# A nanobody on an arginine-studded helix: notes on a computed interface

Two arginines about one helical turn apart are the most distinctive feature of this site. They belong to enhancer of mRNA-decapping protein 4 from the tick *Rhipicephalus*, and the binder is a nanobody. Every structure and every outcome below was calculated; nothing was measured at the bench.

Target sequence: MAFLQALSVADPAIVVSTCEMVCPTIAIGKDPCPLEQPVLLSLIELLCADLATRTAIKLKYLEEAVLSLNGENTVTPERRNAVLMRLFQKIKELLKQSPPHDMERVAKRLILVTQSALNC

Starting nanobody: DVQLQESGGGLVQAGGSLRLSCAASGSISSFKLMGWWRQAPGKEREFVARINSKGSTNLADSVKGRFTISIDSAENTLALQMNRLKPEDTAVYYCFAMDDDLYWGQGTQVTVSS

Co-folded model of the target and the binder:
Amino acid sequence: MAFLQALSVADPAIVVSTCEMVCPTIAIGKDPCPLEQPVLLSLIELLCADLATRTAIKLKYLEEAVLSLNGENTVTPERRNAVLMRLFQKIKELLKQSPPHDMERVAKRLILVTQSALNC
Amino acid sequence: DVQLQESGGGLVQAGGSLRLSCAASGSISSFKLMGWWRQAPGKEREFVARINSKGSTNLADSVKGRFTISIDSAENTLALQMNRLKPEDTAVYYCFAMDDDLYWGQGTQVTVSS
């Protein structure tokens, strides 16, 4: 699977380029999700580390990835919450920069999705 | 433009039950996520429950075991069954739905008397 190969090399540029080739609904938004929960968490962590570049595609993938997390099968709640809290803080930083309207809309959705995942 | 219409709020005694409904102006299956948030007087809006289009649910710890979220496909509505209500559950309950956009209902008041 292309995401597993990209994540194994731990190169953000390759991972984001892979994201640009496939829409997030096809890559991760299916039922069942083709990526395992630890892989989804690693993807979230990698994408949110730098939201200043290629932001639009990163936000779309982050939304689908967080929506695909489940509370029953997370490897550790502490790691899951740490990654989601970091994502939450990064999105808040992005919103303080007054992004374009379309990006602002996606970021506000992602805030709500992330908050509801943290409360589990 | 999606419209959300809430119903089922009201006054209930502690220990009682209420069922909230949220009707959407479109097929509920077209949303990635639906759910409920609430806001008590003087507090920030807080998450209550969510359900995705495949039936996977998530509930806030404060309501787990007491509240159940579900989709009624026949009625095309989202429901929140609230059991063993406490005065602390008193709030305005808002339905939300999400596709590429985020939509909110106008809210319905739930008041739990002791």
């Amino acid at each position: 699977m292309a995401f597993l190969q990209a994540l194994s090399v731990a190169d953000p540029a390759i991972v984001v380029s892979t994201c640009e080739m496939v829409c997030p609904t096809i890559a991760i938004g299916k039922d069942p999700c083709p990526l395992e929960q630890p892989v989804l968490l690693s993807l979230i962590e990698l994408l949110c580390a730098d939201l200043a570049t290629r932001t639009a595609i990163k936000l779309k993938y982050l939304e689908e990835a967080v929506l695909s997390l489940n509370g029953e099968n997370t490897v550790t709640p502490e790691r899951r919450n740490a990654v989601l809290m970091r994502l939450f803080q990064k999105i808040k930083e992005l919103l303080k920069q007054s992004p374009p309207h379309d990006m602002e809309r996606v970021a506000k959705r992602l805030i709500l999705v992330t908050q509801s995942a943290l409360n589990c | 433009d999606v419209q959300l219409q809430e119903s089922g709020g009201g006054l209930v005694q502690a220990g009682g039950s209420l069922r909230l409904s949220c009707a959407a102006s479109g097929s509920i299956s077209s949303f990635k996520l639906m759910g409920w948030w609430r806001q008590a007087p003087g507090k920030e809006r807080e998450f209550v429950a969510r359900i995705n289009s495949k039936g996977s649910t998530n509930l806030a710890d404060s309501v787990k075991g007491r509240f159940t979220i579900s989709i009624d496909s026949a009625e095309n509505t989202l429901a929140l069954q609230m059991n063993r209500l406490k005065p602390e559950d008193t709030a305005v309950y808002y339905c939300f739905a999400m596709d590429d956009d985020l939509y909110w209902g106008q809210g319905t008041q739930v008041t739990v008397s002791s």

Residues are numbered sequentially along each chain, so nanobody numbers may differ from standard antibody schemes. The target's arginines are R105 and R109. In the starting model, the binder's D101 forms a salt bridge with R105, and the backbone of its D100 hydrogen-bonds to both arginines. Beside them lies a greasy patch, target L67, L112 and V113, met by binder L33, F96, M98 and L102. Binder R50 reaches the target's S116 and the backbone of V113, while binder N58 contacts the chain end near C120. This starting design was the first template.

## 1. D101L

The substitution D101L, in CDR3, was disfavored by the calculation. In the template, D101 made the salt bridge with target R105. With leucine there, the model found no reliable placement for the nanobody. The likely reason is charge: leucine cannot pair with an arginine. The template stayed as it was.

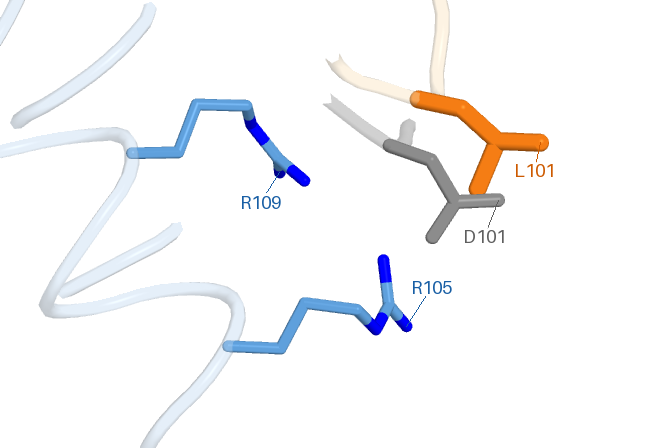
Close-up of D101L near target R105 and R109, with the old side chain gray, the new one orange and the target's residues blue. Dashes in these pictures mark polar contacts in a single prediction; the text follows the consensus of the predictions, so the two can differ.

## 2. D100A + D101P

This CDR3 pair was predicted to bind more weakly than the template. D100 had used its backbone to hydrogen-bond target R105 and R109, and D101 had held R105 by charge. No trustworthy pose came back. Losing two negative charges beside two arginines probably hurt, though the pair cannot say which loss mattered more. The template was kept.

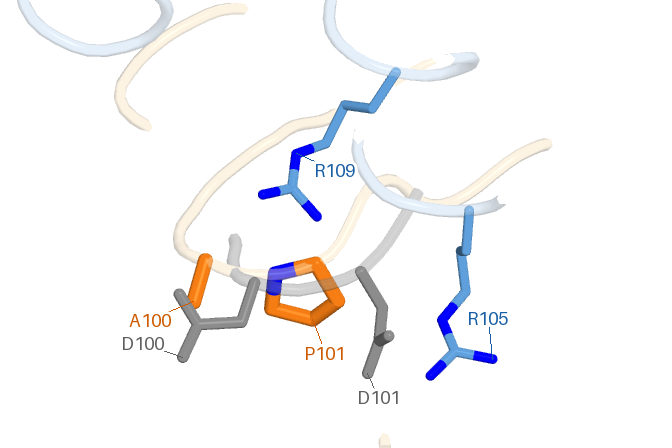
Close-up of D100A and D101P near target R105 and R109.

## 3. D99G

D99G, also in CDR3, was disfavored. D99 had only grazed target R109, and the glycine variant could not be placed with confidence. Removing a negative charge near an arginine may have contributed, but so slight a contact does not really explain the result. The template did not change.

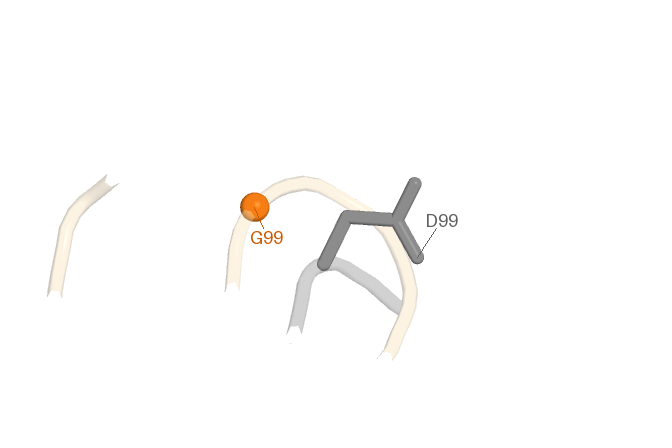
Close-up of D99G, where no target residue is close enough to be drawn.

## 4. K32H + D100N

Together, K32H in CDR1 and D100N in CDR3 were predicted to bind more weakly. Binder K32 had sat near target R109, like charge beside like, while the backbone of D100 bonded to R105 and R109. Neither new residue had a dependable position. Asparagine's lack of negative charge next to the arginines is a plausible cause, but the two substitutions were not separated. The template carried on unchanged.

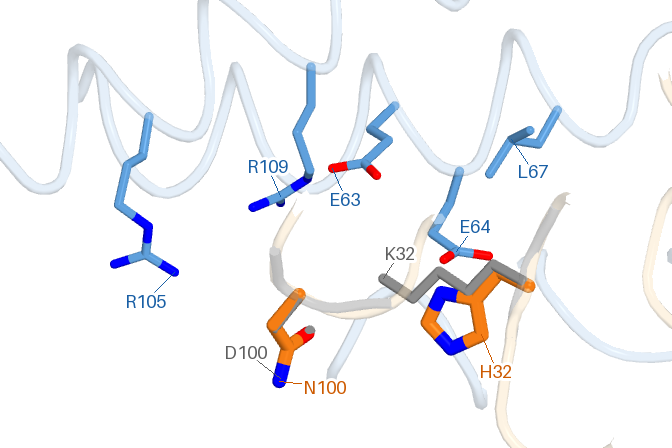
Close-up of K32H and D100N, the variant laid onto the earlier design's pose, with target E63, E64, L67, R105 and R109.

## 5. M98I

M98I was disfavored by the calculation. The CDR3 methionine had lain against target R109 and V113; with isoleucine, the predicted arrangement was too uncertain to read. Both residues are hydrophobic, so greasiness alone is not the issue. Isoleucine's branched, less flexible shape may fit less well. The template remained in place.

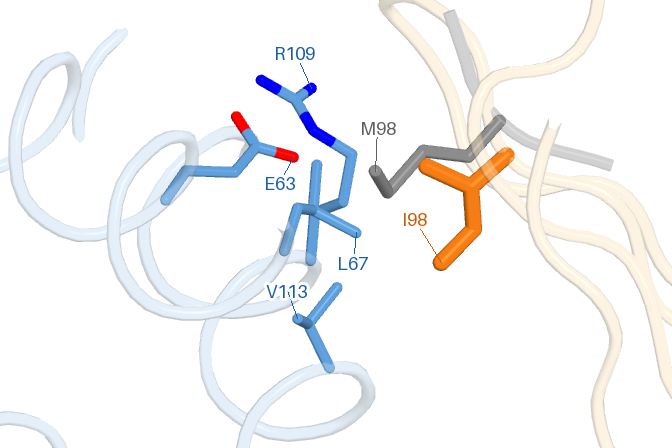
Close-up of M98I near target E63, L67, R109 and V113.

## 6. K54H + F96H

K54H in CDR2 and F96H in CDR3, made together, were favored, and this variant became the new template. H54 still rested against target D31, as K54 had. H96 only brushed target L112, where F96 had packed firmly. These contacts do not account for the gain, and neither histidine can be credited alone.

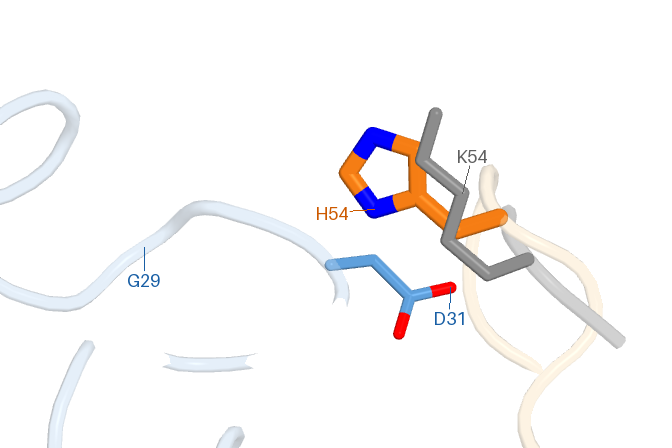
Close-up of K54H near target G29 and D31.

## 7. L59D + H96Y

The pair L59D and H96Y was strongly disfavored against the new template. Binder L59, in CDR2, had lightly touched target C120, and H96 had lightly touched L112. With both replaced, the model lost any convincing pose. Aspartate puts a charge where a hydrophobic side chain had been, a possible cause, but the trial does not isolate it from the tyrosine. The histidine template stood.

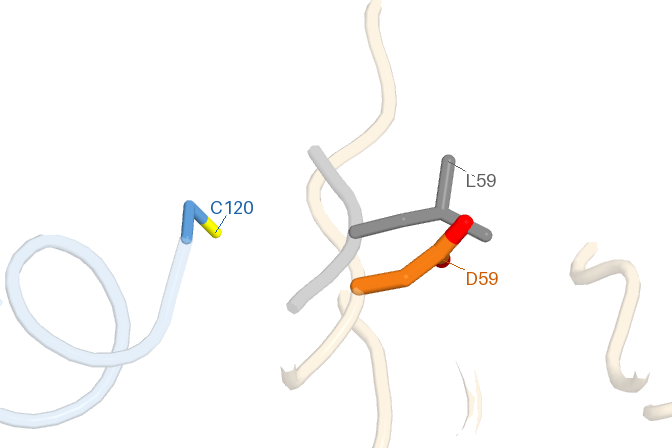
Close-up of L59D near target C120.

## 8. L33V + R50Y

L33V in CDR1 and R50Y in CDR2 were together predicted to bind far more weakly. The template's L33 touched target L67 and V113 lightly, while the side chain of R50 hydrogen-bonded to S116 and to the backbone of V113. The variant gave no pose worth trusting. Tyrosine lacks arginine's charge and has fewer hydrogen-bonding groups, so it probably could not replace those bonds. The template was retained.

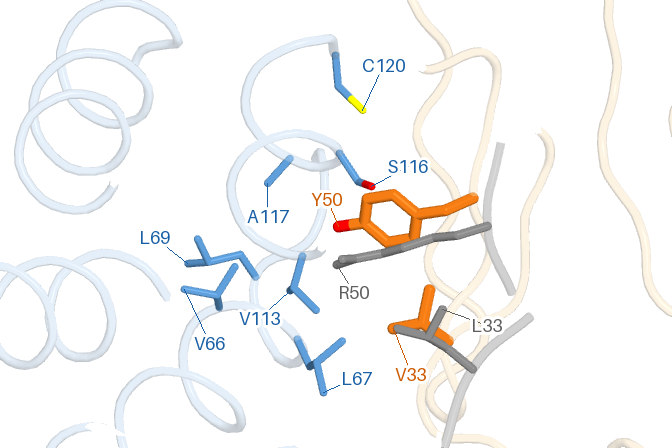
Close-up of R50Y and L33V near target V66, L67, L69, V113, S116, A117 and C120.

## 9. K32L + R50H

K32L and R50H were heavily disfavored. In the template, binder K32 now formed a salt bridge with target E63, although it still sat near R109, and R50 kept its bonds to S116 and the V113 backbone. The variant's interface could not be resolved confidently. Leucine cannot pair with E63, and histidine is a shorter stand-in for arginine; either could have done the damage. The template held.

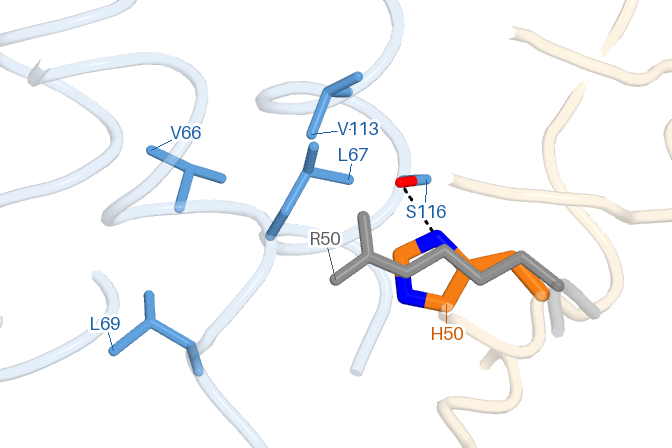
Close-up of R50H near target V66, L67, L69, V113 and S116.

## 10. L33K

L33K, made alone, was predicted to bind far more weakly. L33 had touched target L67 and V113, both hydrophobic, and with lysine the model no longer gave a credible pose. Placing a positive charge against greasy side chains is the likely problem. The template was unchanged.

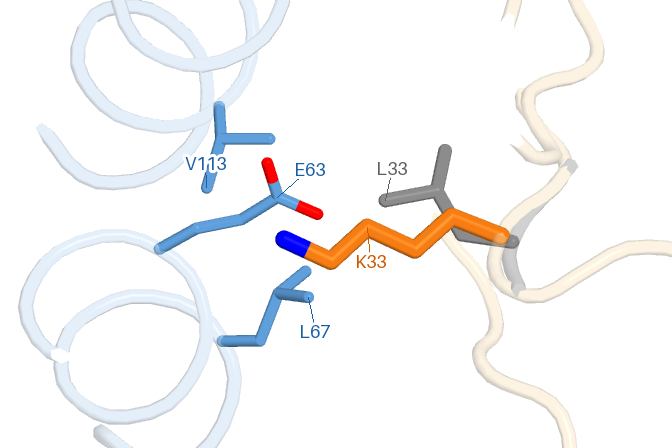
Close-up of L33K, the variant laid onto the earlier design's pose, with target E63, L67 and V113.

## 11. L59F + D101A

L59F with D101A was disfavored. This time there were contacts to compare. F59 shifted its faint touch from target C120 to N119, and A101 held nothing steadily, so the salt bridge to R105 was gone. Binder R50 gained packing on A117, but F47 and N58 let go of C120, and D61 lost a backbone-to-backbone hydrogen bond with N119. Alanine's missing charge offers one reason, not necessarily the only one. The template survived.

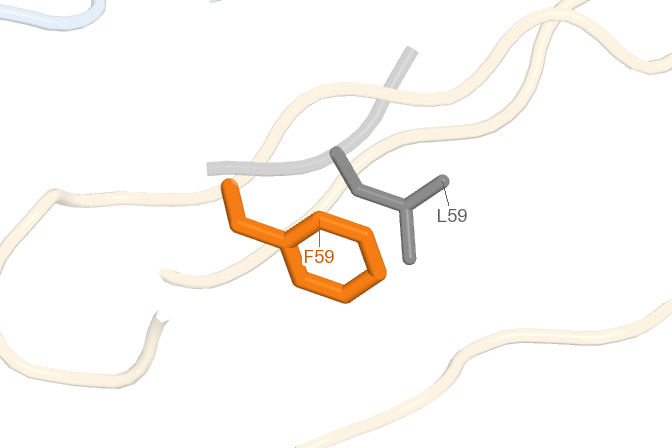
Close-up of L59F, where no target residue is close enough to be drawn.

## 12. R50L

R50L, on its own, was strongly disfavored. The arginine's hydrogen bonds to target S116 and the V113 backbone had no replacement, and the predicted pose was not reliable. Leucine is uncharged and cannot hydrogen-bond through its side chain, which probably explains the fall. The template stayed put.

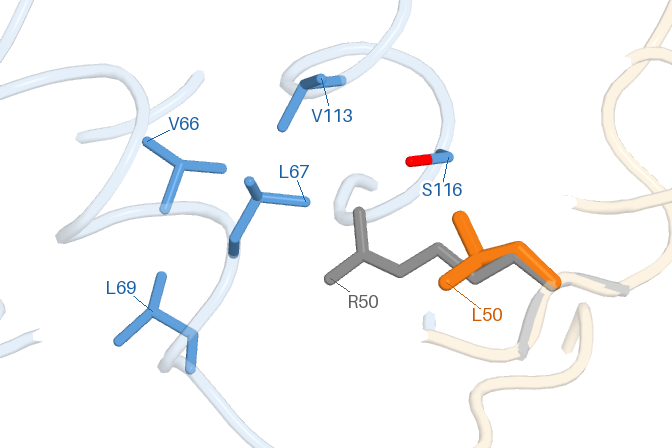
Close-up of R50L, the variant laid onto the earlier design's pose, with target V66, L67, L69, V113 and S116.

## 13. D100F + D101Y

D100F and D101Y were predicted to bind far more weakly. They replaced both acids facing target R105 and R109 with aromatics, and the model could not settle the nanobody on the site. As before, the lost negative charge is the probable reason, with the two positions unseparated. The template continued.

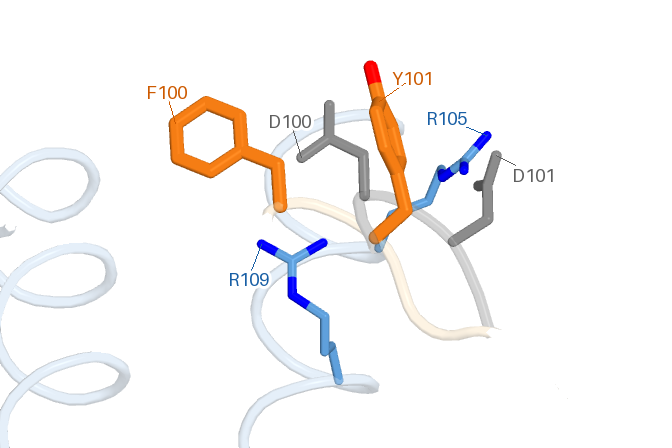
Close-up of D100F and D101Y near target R105 and R109.

## 14. L59N + L102V

L59N in CDR2 and L102V in CDR3 were together favored, and the variant became the template. N59 kept the same slight touch on target C120, and V102 still packed on R109 and L112. With contacts so nearly identical, the gain has no visible explanation, and credit cannot be divided.

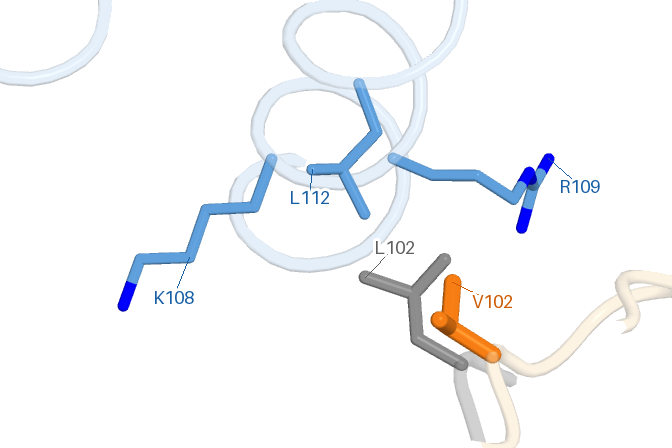
Close-up of L102V near target K108, R109 and L112.

## 15. N59I + V102E

N59I and V102E were disfavored as a pair. I59 moved its light touch from target C120 to N119. E102 lost the packing on R109 and only skimmed L112, despite carrying a charge opposite to the arginine's. A charged side chain is a poor match for hydrophobic L112, which may be why. The template was not replaced.

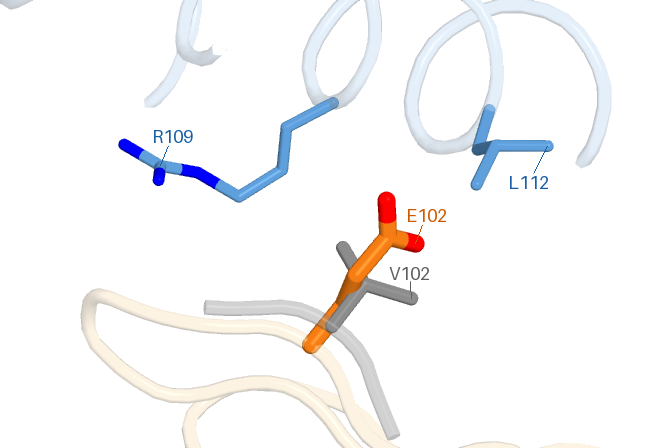
Close-up of V102E near target R109 and L112.

## 16. R50G + H54A

R50G and H54A, both in CDR2, were predicted to bind far more weakly. In the template, the R50 side chain hydrogen-bonded to target S116 and the V66 backbone, while H54 bonded to the backbone of G29 and lay on D31. No dependable pose followed. Neither glycine nor alanine has a side chain able to hydrogen-bond, so both losses may count. The template endured.

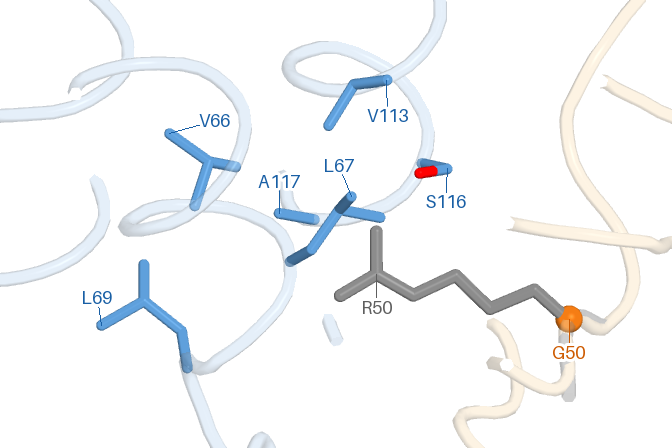
Close-up of R50G, the variant laid onto the earlier design's pose, with target V66, L67, L69, V113, S116 and A117.

## 17. L33A + V102Y

L33A and V102Y were heavily disfavored, even though one side gained contact. Y102 packed on target K108 as well as R109 and L112, and binder D101 added packing on R105. Meanwhile A33 merely touched L67, where L33 had packed. Alanine's smaller hydrophobic surface may have cost more than tyrosine added, but the pair leaves that open. The template was kept.

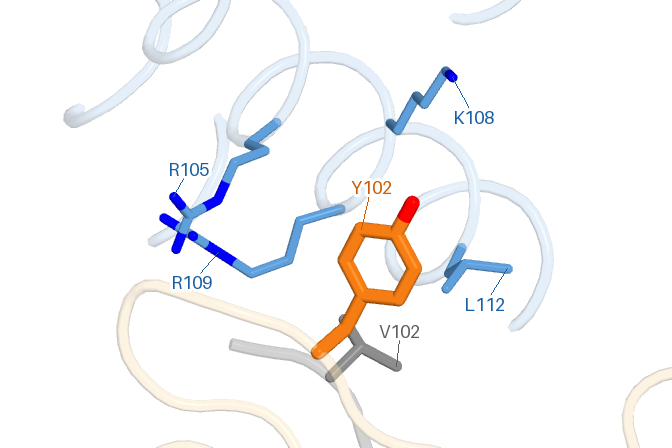
Close-up of V102Y near target R105, K108, R109 and L112.

## 18. N58L

N58L, a single CDR2 substitution, was strongly favored and became the template. N58 had hydrogen-bonded to the backbone of target S116 and packed on C120. L58 gave up that bond but packed on N70, A117 and C120. Elsewhere, binder K32 gained packing on L67, R50 a hydrogen bond to the L69 backbone, and N52 one to the L67 backbone. Leucine's larger hydrophobic surface suits A117 and C120, a likely source of the gain.

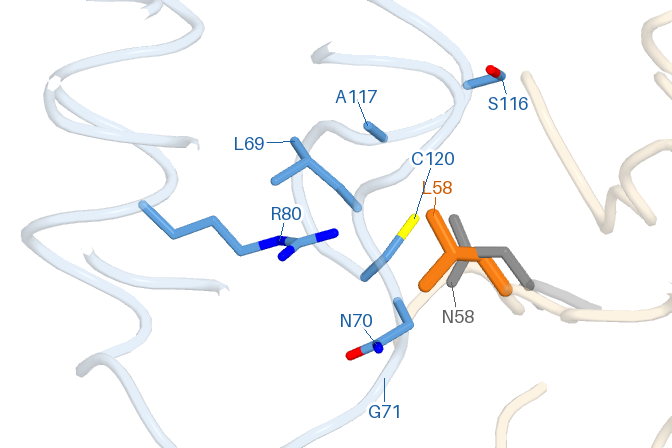
Close-up of N58L near target L69, N70, G71, R80, S116, A117 and C120.

## The final design

The last template is the overall best, predicted to bind far more tightly than the starting nanobody. It carries K54H, N58L, L59N, F96H and L102V.

Final nanobody: DVQLQESGGGLVQAGGSLRLSCAASGSISSFKLMGWWRQAPGKEREFVARINSHGSTLNADSVKGRFTISIDSAENTLALQMNRLKPEDTAVYYCHAMDDDVYWGQGTQVTVSS

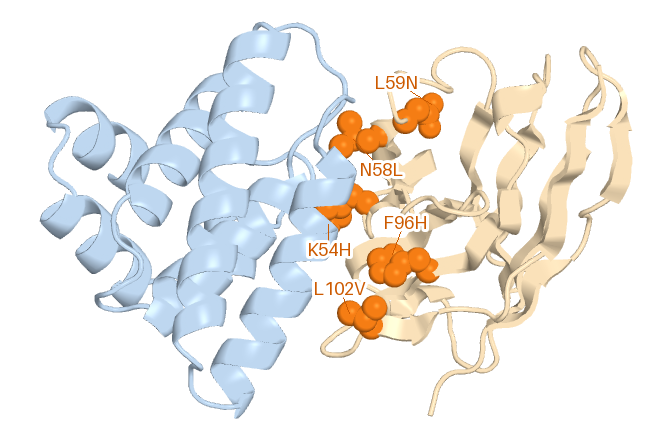
The whole final complex, with the target pale blue, the binder pale orange and the side chains that differ from the start shown as orange spheres.

## What this target wants from a binder

The predictions favor a binder that answers each part of the site in kind. Facing target R105 and R109, they favor aspartate at binder position 101: leucine alone was disfavored, and every other replacement there sat in a losing pair. Aspartate also looks preferable at 100, but that position was only ever changed alongside another. D99 is worth keeping too, for reasons the contacts leave unclear.

Position 50 is the firmest lesson. It wants arginine, whose side chain hydrogen-bonds to S116 and nearby backbone. Leucine alone was strongly disfavored, as were the pairs carrying tyrosine, histidine or glycine.

Against the target's greasy patch, position 33 wants leucine; lysine alone was strongly disfavored, while valine and alanine failed only in company. Methionine suits 98 better than isoleucine. Position 102 seems to want a modest hydrophobic residue such as valine, with glutamate and tyrosine doubtful. At 58, leucine clearly beat asparagine by packing near the target's chain end.

Other preferences are softer. Lysine at 32 can pair with target E63, and its replacements lost only in pairs. Histidines at 54 and 96 arrived together, as did asparagine at 59 and valine at 102, so their separate worth is unknown. Above all, the predictions advise against removing the acids that face the arginines, stripping arginine from 50, or placing a charge against the greasy patch.